# Mutating a nanobody against a Sphingopyxis thymidylate synthase

The target is thymidylate synthase from an unclassified Sphingopyxis, possibly just one domain of it.

Target sequence: MMTETSVVARVDTMVSSEVDGEVVIMSIESGHFFRLNHSASRIWDLLDTPKDLATLCRHLGDRFEMDAADGQADVVEFVSAMQAKGLLTVN

Starting nanobody, numbered sequentially along the chain: QVQLVESGGGLVRTGGSLRLSCAASGSASGPRITKWYRQAPGLQREWIATIEGDALVEYASSVEGRFTGSRENEETVYLYLNNLEPEDTAVYYCEVKDVVTQKKYWGQGTQVTVSS

Structure prediction before any mutation:
């Protein structure tokens, strides 16, 4: 279960680039490609270094001017989807 | 019960483009995940793309950069096929999974034929 102190990081076998404001990721292990929408792309960008969930939500809240409770739920949803695809780890 | 209809296939020349649609009608309980597969004559079915909500799309390396998936609404997903080559000739299928019920649905497929 993800908490405010959970540390989110990119999986290190992923290579990424950006096309028109959206991140494209290639998995070295599978050879699959992922295209993220704008919101998910911003989360990926913030994880150039590992960050706990509280820090991630704070950065995104400032950027998107979202209510803290609603913003945290959205971030958790995005991080969980990316984790399920093997793009992120959550510890 | 959900029913799937793939459409948009046809005969095109090399370098051409097509837009496939996957229309899932009927009652569904929640969000849907749509996968696209194709099967060329004599070959095993090949996964080519997964469209999960509107947050991310996953592609096989064989189609990356040429095919684009997008969700129009809860019922309809498109797969844009660009720069088509004869090797893309296949029957294209979509699979829709209802995330809440975990039930999966398949259509009958749509034929894409790319001539040189």
């Amino acid at each position: 279960m993800m908490t405010e102190t959970s540390v989110v990081a990119r999986v290190d076998t992923m290579v990424s680039s950006e096309v028109d404001g959206e991140v494209v990721i290639m998995s070295i292990e599978s050879g699959h490609f992922f295209r993220l929408n704008h919101s998910a792309s911003r989360i990926w960008d913030l994880l150039d270094t590992p960050k706990d969930l509280a820090t991630l939500c704070r950065h995104l809240g400032d950027r998107f001017e979202m209510d803290a409770a609603d913003g945290q739920a959205d971030v958790v949803e995005f991080v969980s989807a990316m984790q399920a695809k093997g793009l992120l780890t959550v510890n | 019960q959900v029913q799937l209809v793939e459409s948009g296939g046809g005969l095109v020349r090399t370098g051409g483009s097509l837009r496939l649609s996957c229309a899932a009608s009927g009652s569904a309980s929640g969000p849907r995940i749509t996968k696209w597969y194709r099967q060329a004559p004599g070959l095993q079915r090949e996964w080519i793309a997964t469209i999960e909500g509107d947050a991310l799309v996953e592609y096989a390396s064989s189609v990356e950069g040429r095919f684009t998936g997008s969700r129009e609404n809860e019922e309809t997903v498109y797969l844009y096929l660009n720069n088509l080559e004869p090797e893309d000739t296949a029957v294209y299928y979509c699979e829709v999974k209802d995330v809440v019920t975990q039930k999966k649905y398949w259509g009958q497929g749509t034929q894409v034929t790319v001539s040189s």

Nothing here is measured in the lab: the structures and the binding effects are all computational predictions.

## CDR2 and the target strand from H32 to L36

Introducing D54N/E58K into the starting nanobody sharply decreases its predicted affinity for the target. In the starting design, CDR2 residue D54 makes a backbone hydrogen bond to target N37. E58 hydrogen-bonds to target H32, rests against H32 and F34, and forms a salt bridge with K85. The variant cannot be placed reliably on the target. A lysine facing K85 would turn attraction into repulsion, a plausible cause, though D54N may contribute.

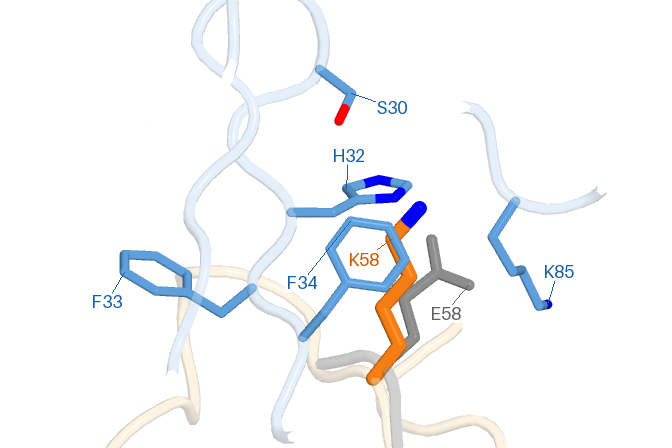
E58K laid onto the earlier design's pose near target H32, F34 and K85, with the old side chain gray, the new one orange and target residues blue. Dashes in these pictures mark polar contacts in a single prediction; some don't hold up in repeat predictions, and the text doesn't count them.

If the binder undergoes T50W/A55S, the complex is predicted to form less readily. In CDR2, T50 only grazes target K85, while A55 pairs its backbone with N37 and sets its methyl group against the helix residue F78. No dependable binding geometry emerges for the variant. Tryptophan may be too bulky near K85, and serine is a more polar neighbor for a phenyl ring.

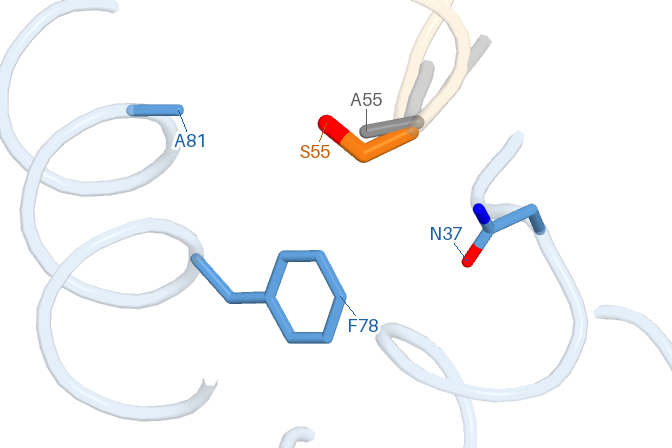
A55S with target N37, F78 and A81.

The predicted change in binding for V57Y/E58F is a large decrease. Binder V57 makes a backbone-to-backbone hydrogen bond with target R35, as paired β-strands do. The variant's pose is too uncertain to read contacts from. Phenylalanine at 58 could in principle lie against target F34, but it can supply neither the glutamate's hydrogen bond nor its charge.

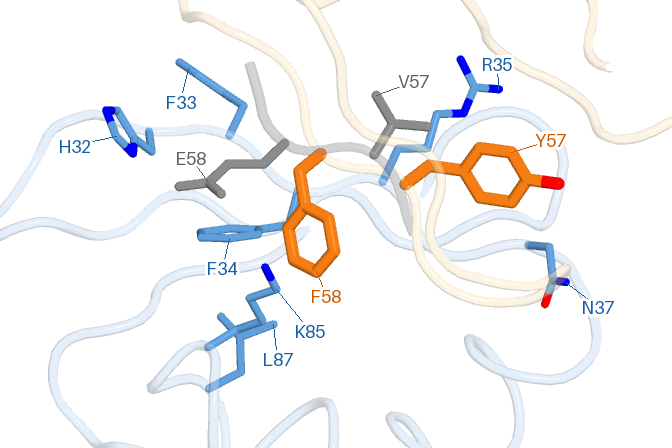
V57Y/E58F with target H32, F34, R35 and K85.

The V57W/Y59H variant should bind much less tightly than the current lead, which is still the starting design. Binder V57 and Y59 hydrogen-bond through their backbones to target R35 and F33, respectively, and the variant has no convincing pose. Side chains can affect such bonds indirectly: valine favors an extended strand, and a large indole in its place may disturb the pairing.

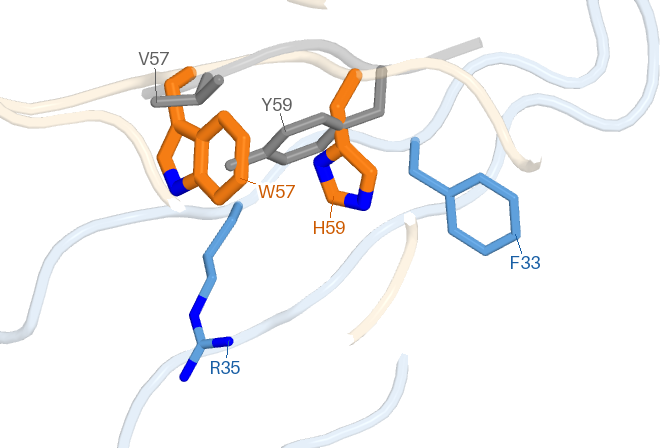
V57W/Y59H with target F33 and R35.

## Around target K85 and F33

Introducing T50E/Y59L leaves the predicted affinity about unchanged, and the mutations are not kept. E50 turns threonine's faint contact with target K85 into a salt bridge, and L59 retains the backbone bond to F33. However, binder E52 loses its own salt bridge to K85, and binder L56 no longer presses against that lysine. It looks like an exchange of partners with no net gain.

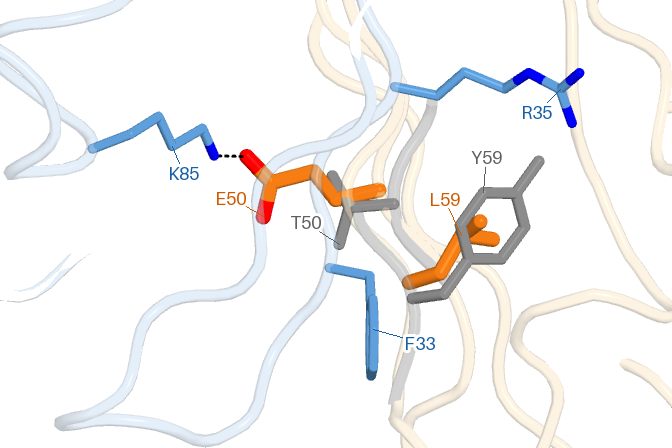
T50E/Y59L with target F33, R35 and K85.

With T50S/Y59F, the complex is expected to form less readily. Like threonine, S50 only brushes target K85. F59 keeps the backbone bond to target F33 and adds a contact with that residue, so the contacts do not explain the decline. The missing methyl or hydroxyl group might matter to the nanobody's own structure.

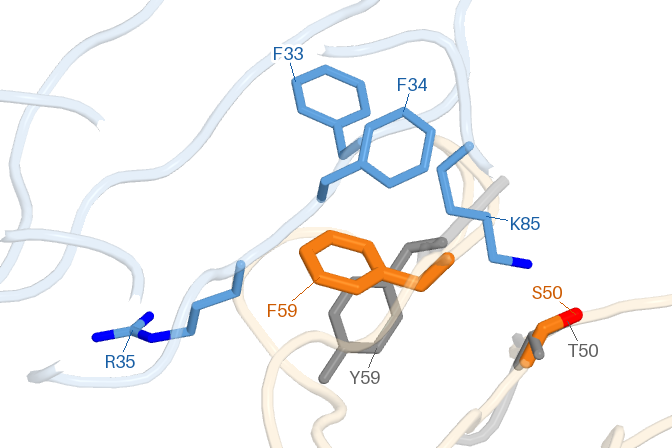
T50S/Y59F with target F33, F34, R35 and K85.

For E52Q/L56Y, the predicted change is a decrease in binding. CDR2 residue E52 lies against target K85 and forms a salt bridge with it, whereas neutral Q52 only skims A81 and K85. Y56 keeps leucine's contacts with target F34, L36 and K85 and also reaches M82. That extra reach may not make up for the lost charge pair, or the ring itself may fit poorly.

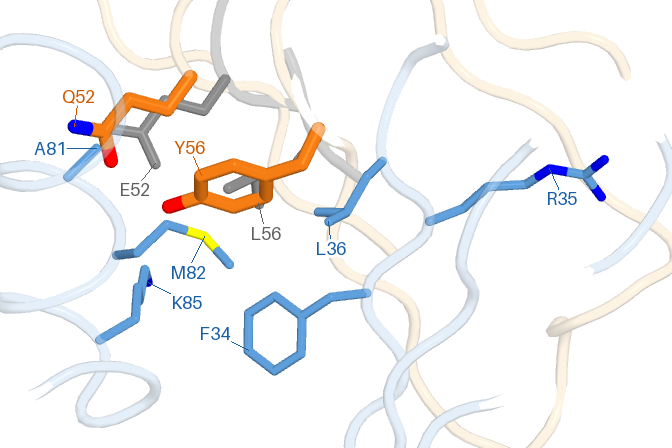
E52Q/L56Y with target F34, L36, A81, M82 and K85.

The L56Y/Y59F variant should bind far less tightly than the current lead. In the lead, binder L56 nestles between target F34, L36 and K85, and Y59 pairs with the F33 backbone. The variant settles into no trustworthy pose, even with E52 intact. Both mutations have now appeared in other weaker variants, which casts suspicion on each without isolating either.

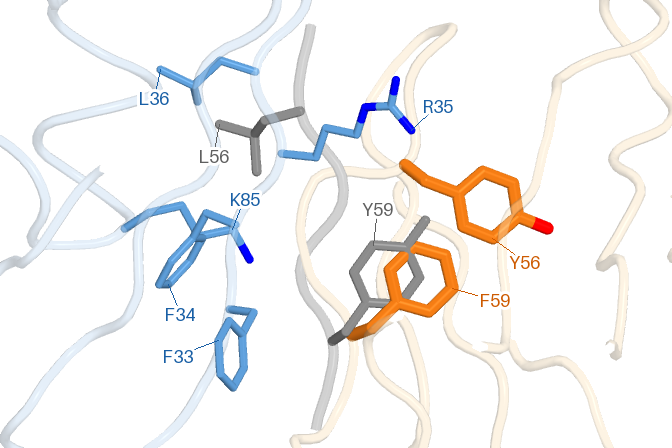
L56Y/Y59F laid onto the earlier design's pose near target F33, F34, L36 and K85.

Introducing T50I/Y59K greatly lowers the predicted affinity. The light touch of binder T50 on target K85 and the backbone bond from Y59 to F33 give way to an unresolved binding mode. Isoleucine offers nothing to the lysine's charged tip, and K59 would bring a positive charge near target R35. Either could be responsible.

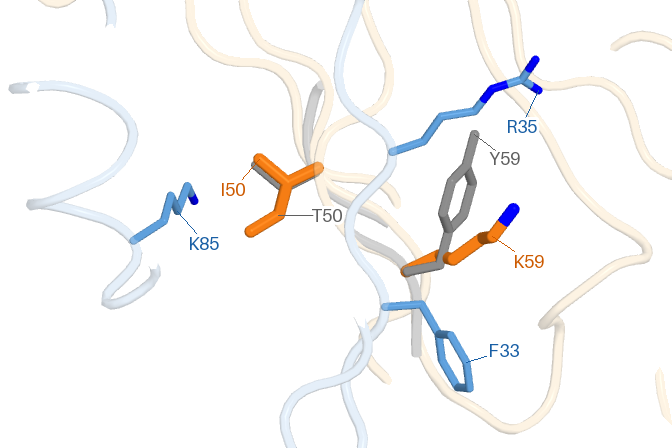
T50I/Y59K laid onto the earlier design's pose near target F33, R35 and K85.

If the binder undergoes T50D/V57I, the complex is predicted to form more readily, and this variant becomes the current lead. D50 replaces threonine's marginal contact with a salt bridge to target K85. I57 keeps the backbone bond to R35, and binder L56 now also reaches target L87.

The shorter aspartate may meet K85 without crowding L56, whose contact with the lysine was lost in the E50 variant. Isoleucine, like valine, is β-branched and suits a strand. Since the mutations arrive together, the credit is shared.

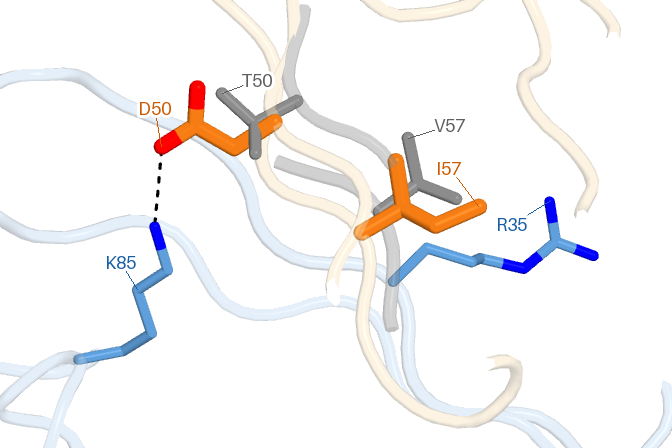
T50D/V57I with target R35 and K85.

## The hydrophobic patch at target F34, L36 and M82

The predicted change in binding for L56I/V100A is an increase, making this the current lead, with T50D/V57I carried along. In the previous lead, binder L56 touches target F34, L36, A81, M82, K85 and L87. I56 keeps all of these except L87. CDR3 position 100 has no lasting target contact as either valine or alanine.

The contacts therefore do not account for the gain. Isoleucine may fit the patch more snugly or steady the CDR2 strand, but an indirect effect of V100A cannot be excluded.

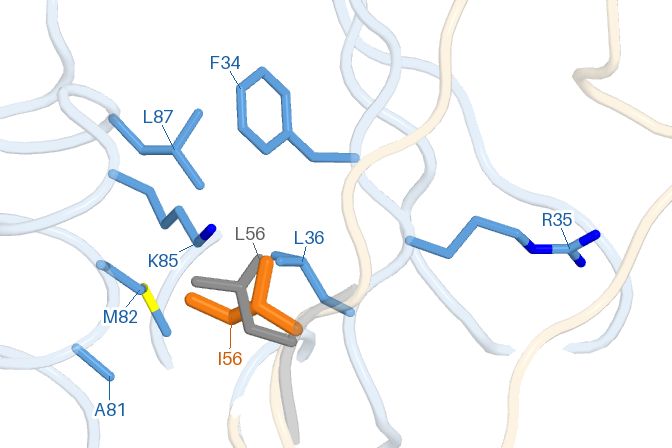
L56I with target F34, L36, A81, M82, K85 and L87.

The I56R/E58M variant should bind much more weakly than the current lead. Binder I56 covers the largely nonpolar surface between the target's strand and helix, while E58 engages target H32, F34 and K85. No credible pose is found for the variant. Arginine would put a positive charge into that patch beside K85, just as methionine removes an acid that balances the lysine.

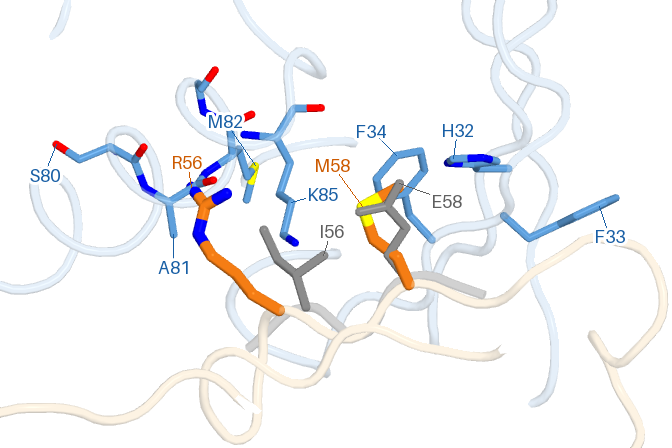
I56R/E58M laid onto the earlier design's pose near target H32, F34, A81, M82 and K85.

## Target N37 and F78, and the nanobody's other loops

Introducing A55G/Q102R causes a large drop in predicted affinity. G55 keeps the backbone bond to target N37 but has no methyl group to touch F78. Farther along, framework residue S61 loses contact with target F33. CDR3 position 102 makes no consistent target contact before or after. Glycine may both uncover F78 and loosen CDR2, though Q102R could also matter.

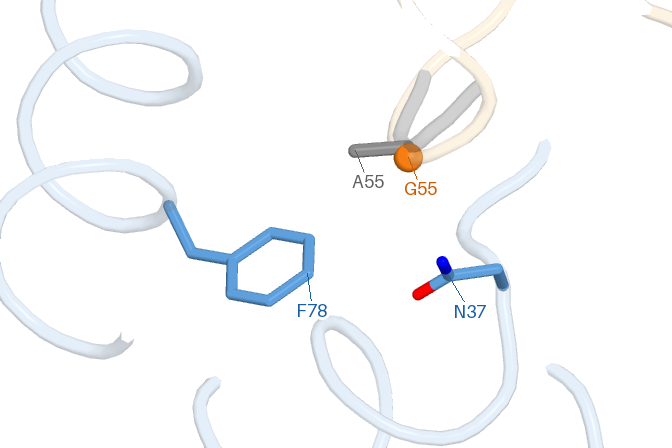
A55G with target N37 and F78.

With A28I/A55G, the complex is expected to form less readily. Position 28 in CDR1 has no persistent contact with the target as alanine or isoleucine. G55 again holds on to target N37 and gives up F78. The repeat supports the idea that the small hydrophobic contact is useful.

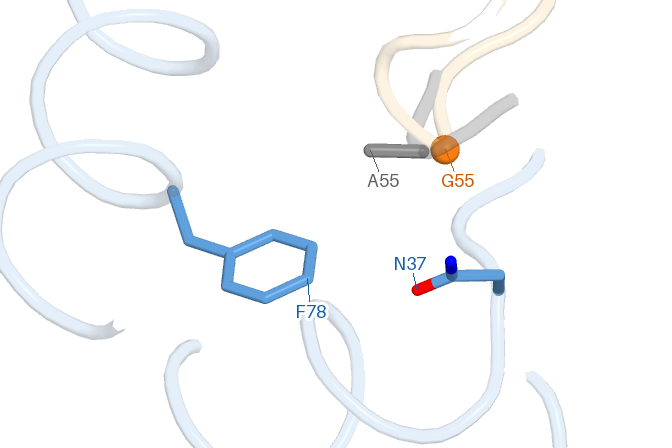
A55G with target N37 and F78.

For A55G/K97F, the predicted change is a steep decrease in binding. Once more, binder position 55 keeps its bond to target N37 and loses F78. Neither lysine nor phenylalanine at CDR3 position 97 engages the target steadily. The drop is larger than with A28I/A55G, so the accompanying mutation seems to matter even without a direct contact.

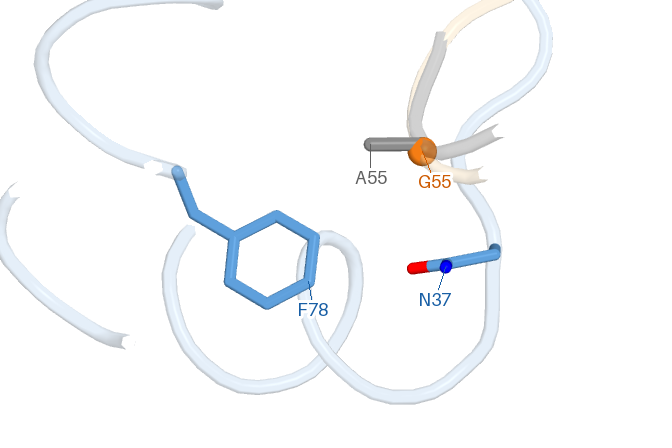
A55G with target N37 and F78.

The K97F/Q102R variant should bind far less tightly than the current lead. Neither CDR3 position holds a stable contact with the target, before or after, so the contacts offer no explanation. An effect on the loop's shape is possible. Because A55 is intact here, the earlier losses involving these mutations cannot simply be assigned to glycine.

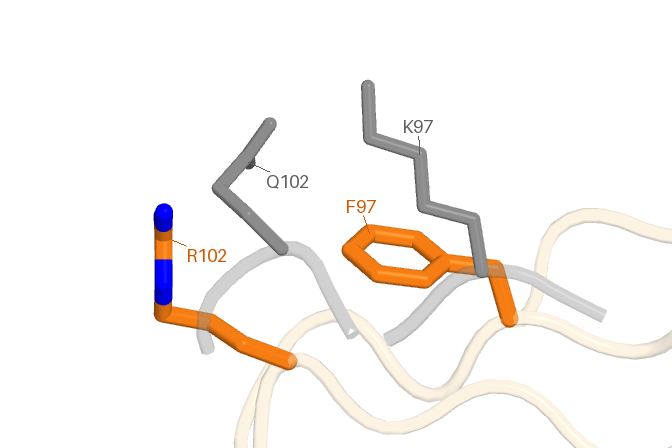
K97F/Q102R, with no target residue close enough to be drawn.

Introducing R32L/A55G strongly decreases the predicted affinity. Binder position 32, in CDR1, makes no sustained target contact with either side chain. G55 keeps the N37 bond and loses F78 as before, and binder I56 now slips out of contact with target K85. That suggests the disturbance spreads along CDR2, although its source could be either mutation.

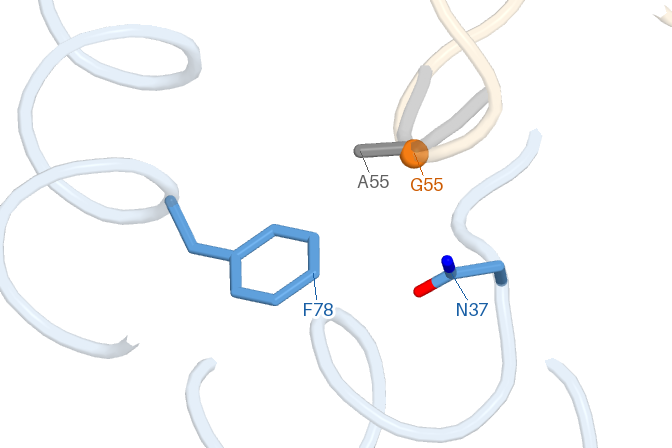
A55G with target N37 and F78.

## Along the paired strands, from target H32 to N37

If the binder undergoes E58H/Y59V, the complex is predicted to form much less readily. In the lead, binder E58 ties together target H32, F34 and K85, and Y59 pairs with F33. The variant's placement is unreliable. Histidine can hydrogen-bond but has no negative charge to offer K85, which fits the poor showing of the lysine, phenylalanine and methionine variants at 58. Y59V may add to the loss.

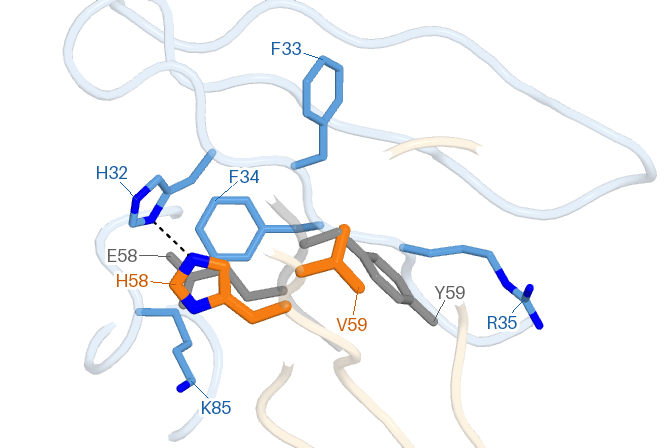
E58H/Y59V with target H32, F33, F34, R35 and K85.

The predicted change in binding for A55L/I57F is a decrease. L55 preserves both the backbone bond to target N37 and the contact with F78, and F57 preserves the backbone bond to R35. The contacts thus give no reason for the decline. Leucine may be too large beside F78, or the ring at 57 may suit the strand less well, in line with the tyrosine and tryptophan variants there.

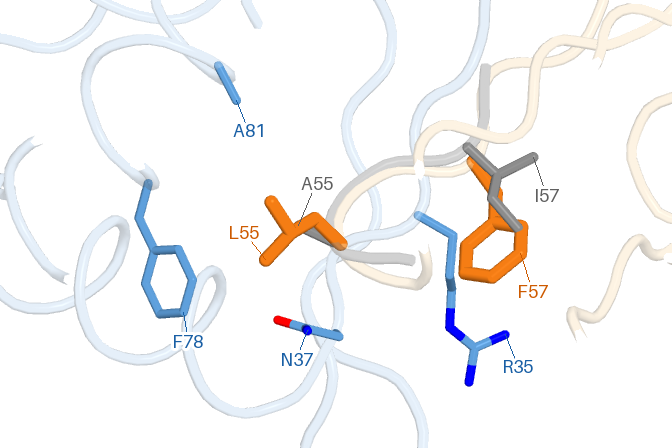
A55L/I57F with target R35, N37, F78 and A81.

## What this target wants from a binder

The best design overall is the start with T50D/L56I/V57I/V100A. It is predicted to bind far better than the starting nanobody, and its modelled interface is moderately confident.

Final sequence: QVQLVESGGGLVRTGGSLRLSCAASGSASGPRITKWYRQAPGLQREWIADIEGDAIIEYASSVEGRFTGSRENEETVYLYLNNLEPEDTAVYYCEVKDVATQKKYWGQGTQVTVSS

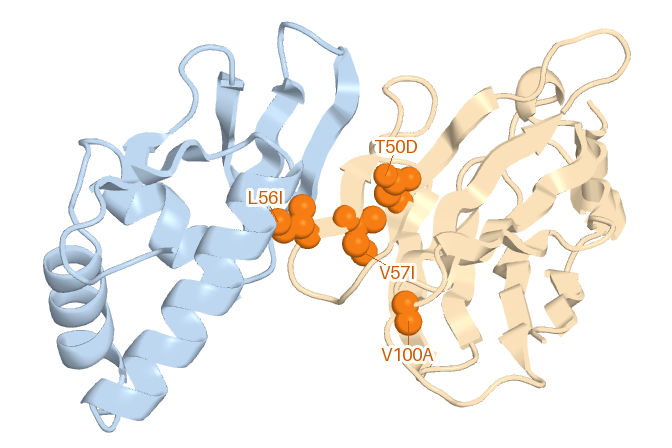
The whole final complex, with the target pale blue, the binder pale orange and the side chains that differ from the start as orange spheres.

The predictions favor a CDR2 strand paired with the target's backbone, with binder positions 55, 57 and 59 bonded to N37, R35 and F33. Framework residues support it, W47 against target H32, and S61 and E64 against F33.

They also favor acids around target K85. Glutamate at binder 58 serves both K85 and H32, and every variant replacing it fares far worse. At 50, aspartate appears in an improved variant and glutamate in a neutral one. The starting salt bridge from E52 is no longer among the final design's contacts.

The preferred hydrophobic side chains are modest in size: alanine at 55 against target F78, isoleucine at 56 on the patch formed by F34, L36, A81, M82 and K85, and isoleucine at 57. Tyrosine remains the best-supported choice at 59, though a leucine variant holds level.

The predictions argue against positive charges at binder 56 and 58, aromatic rings at 56 and 57, and glycine, serine or leucine at 55. Every variant changes a pair of residues, so these preferences are inferences from patterns. Finally, a residue that does not touch the target is not necessarily free to change, as CDR3 mutations K97F/Q102R together sharply weaken predicted binding.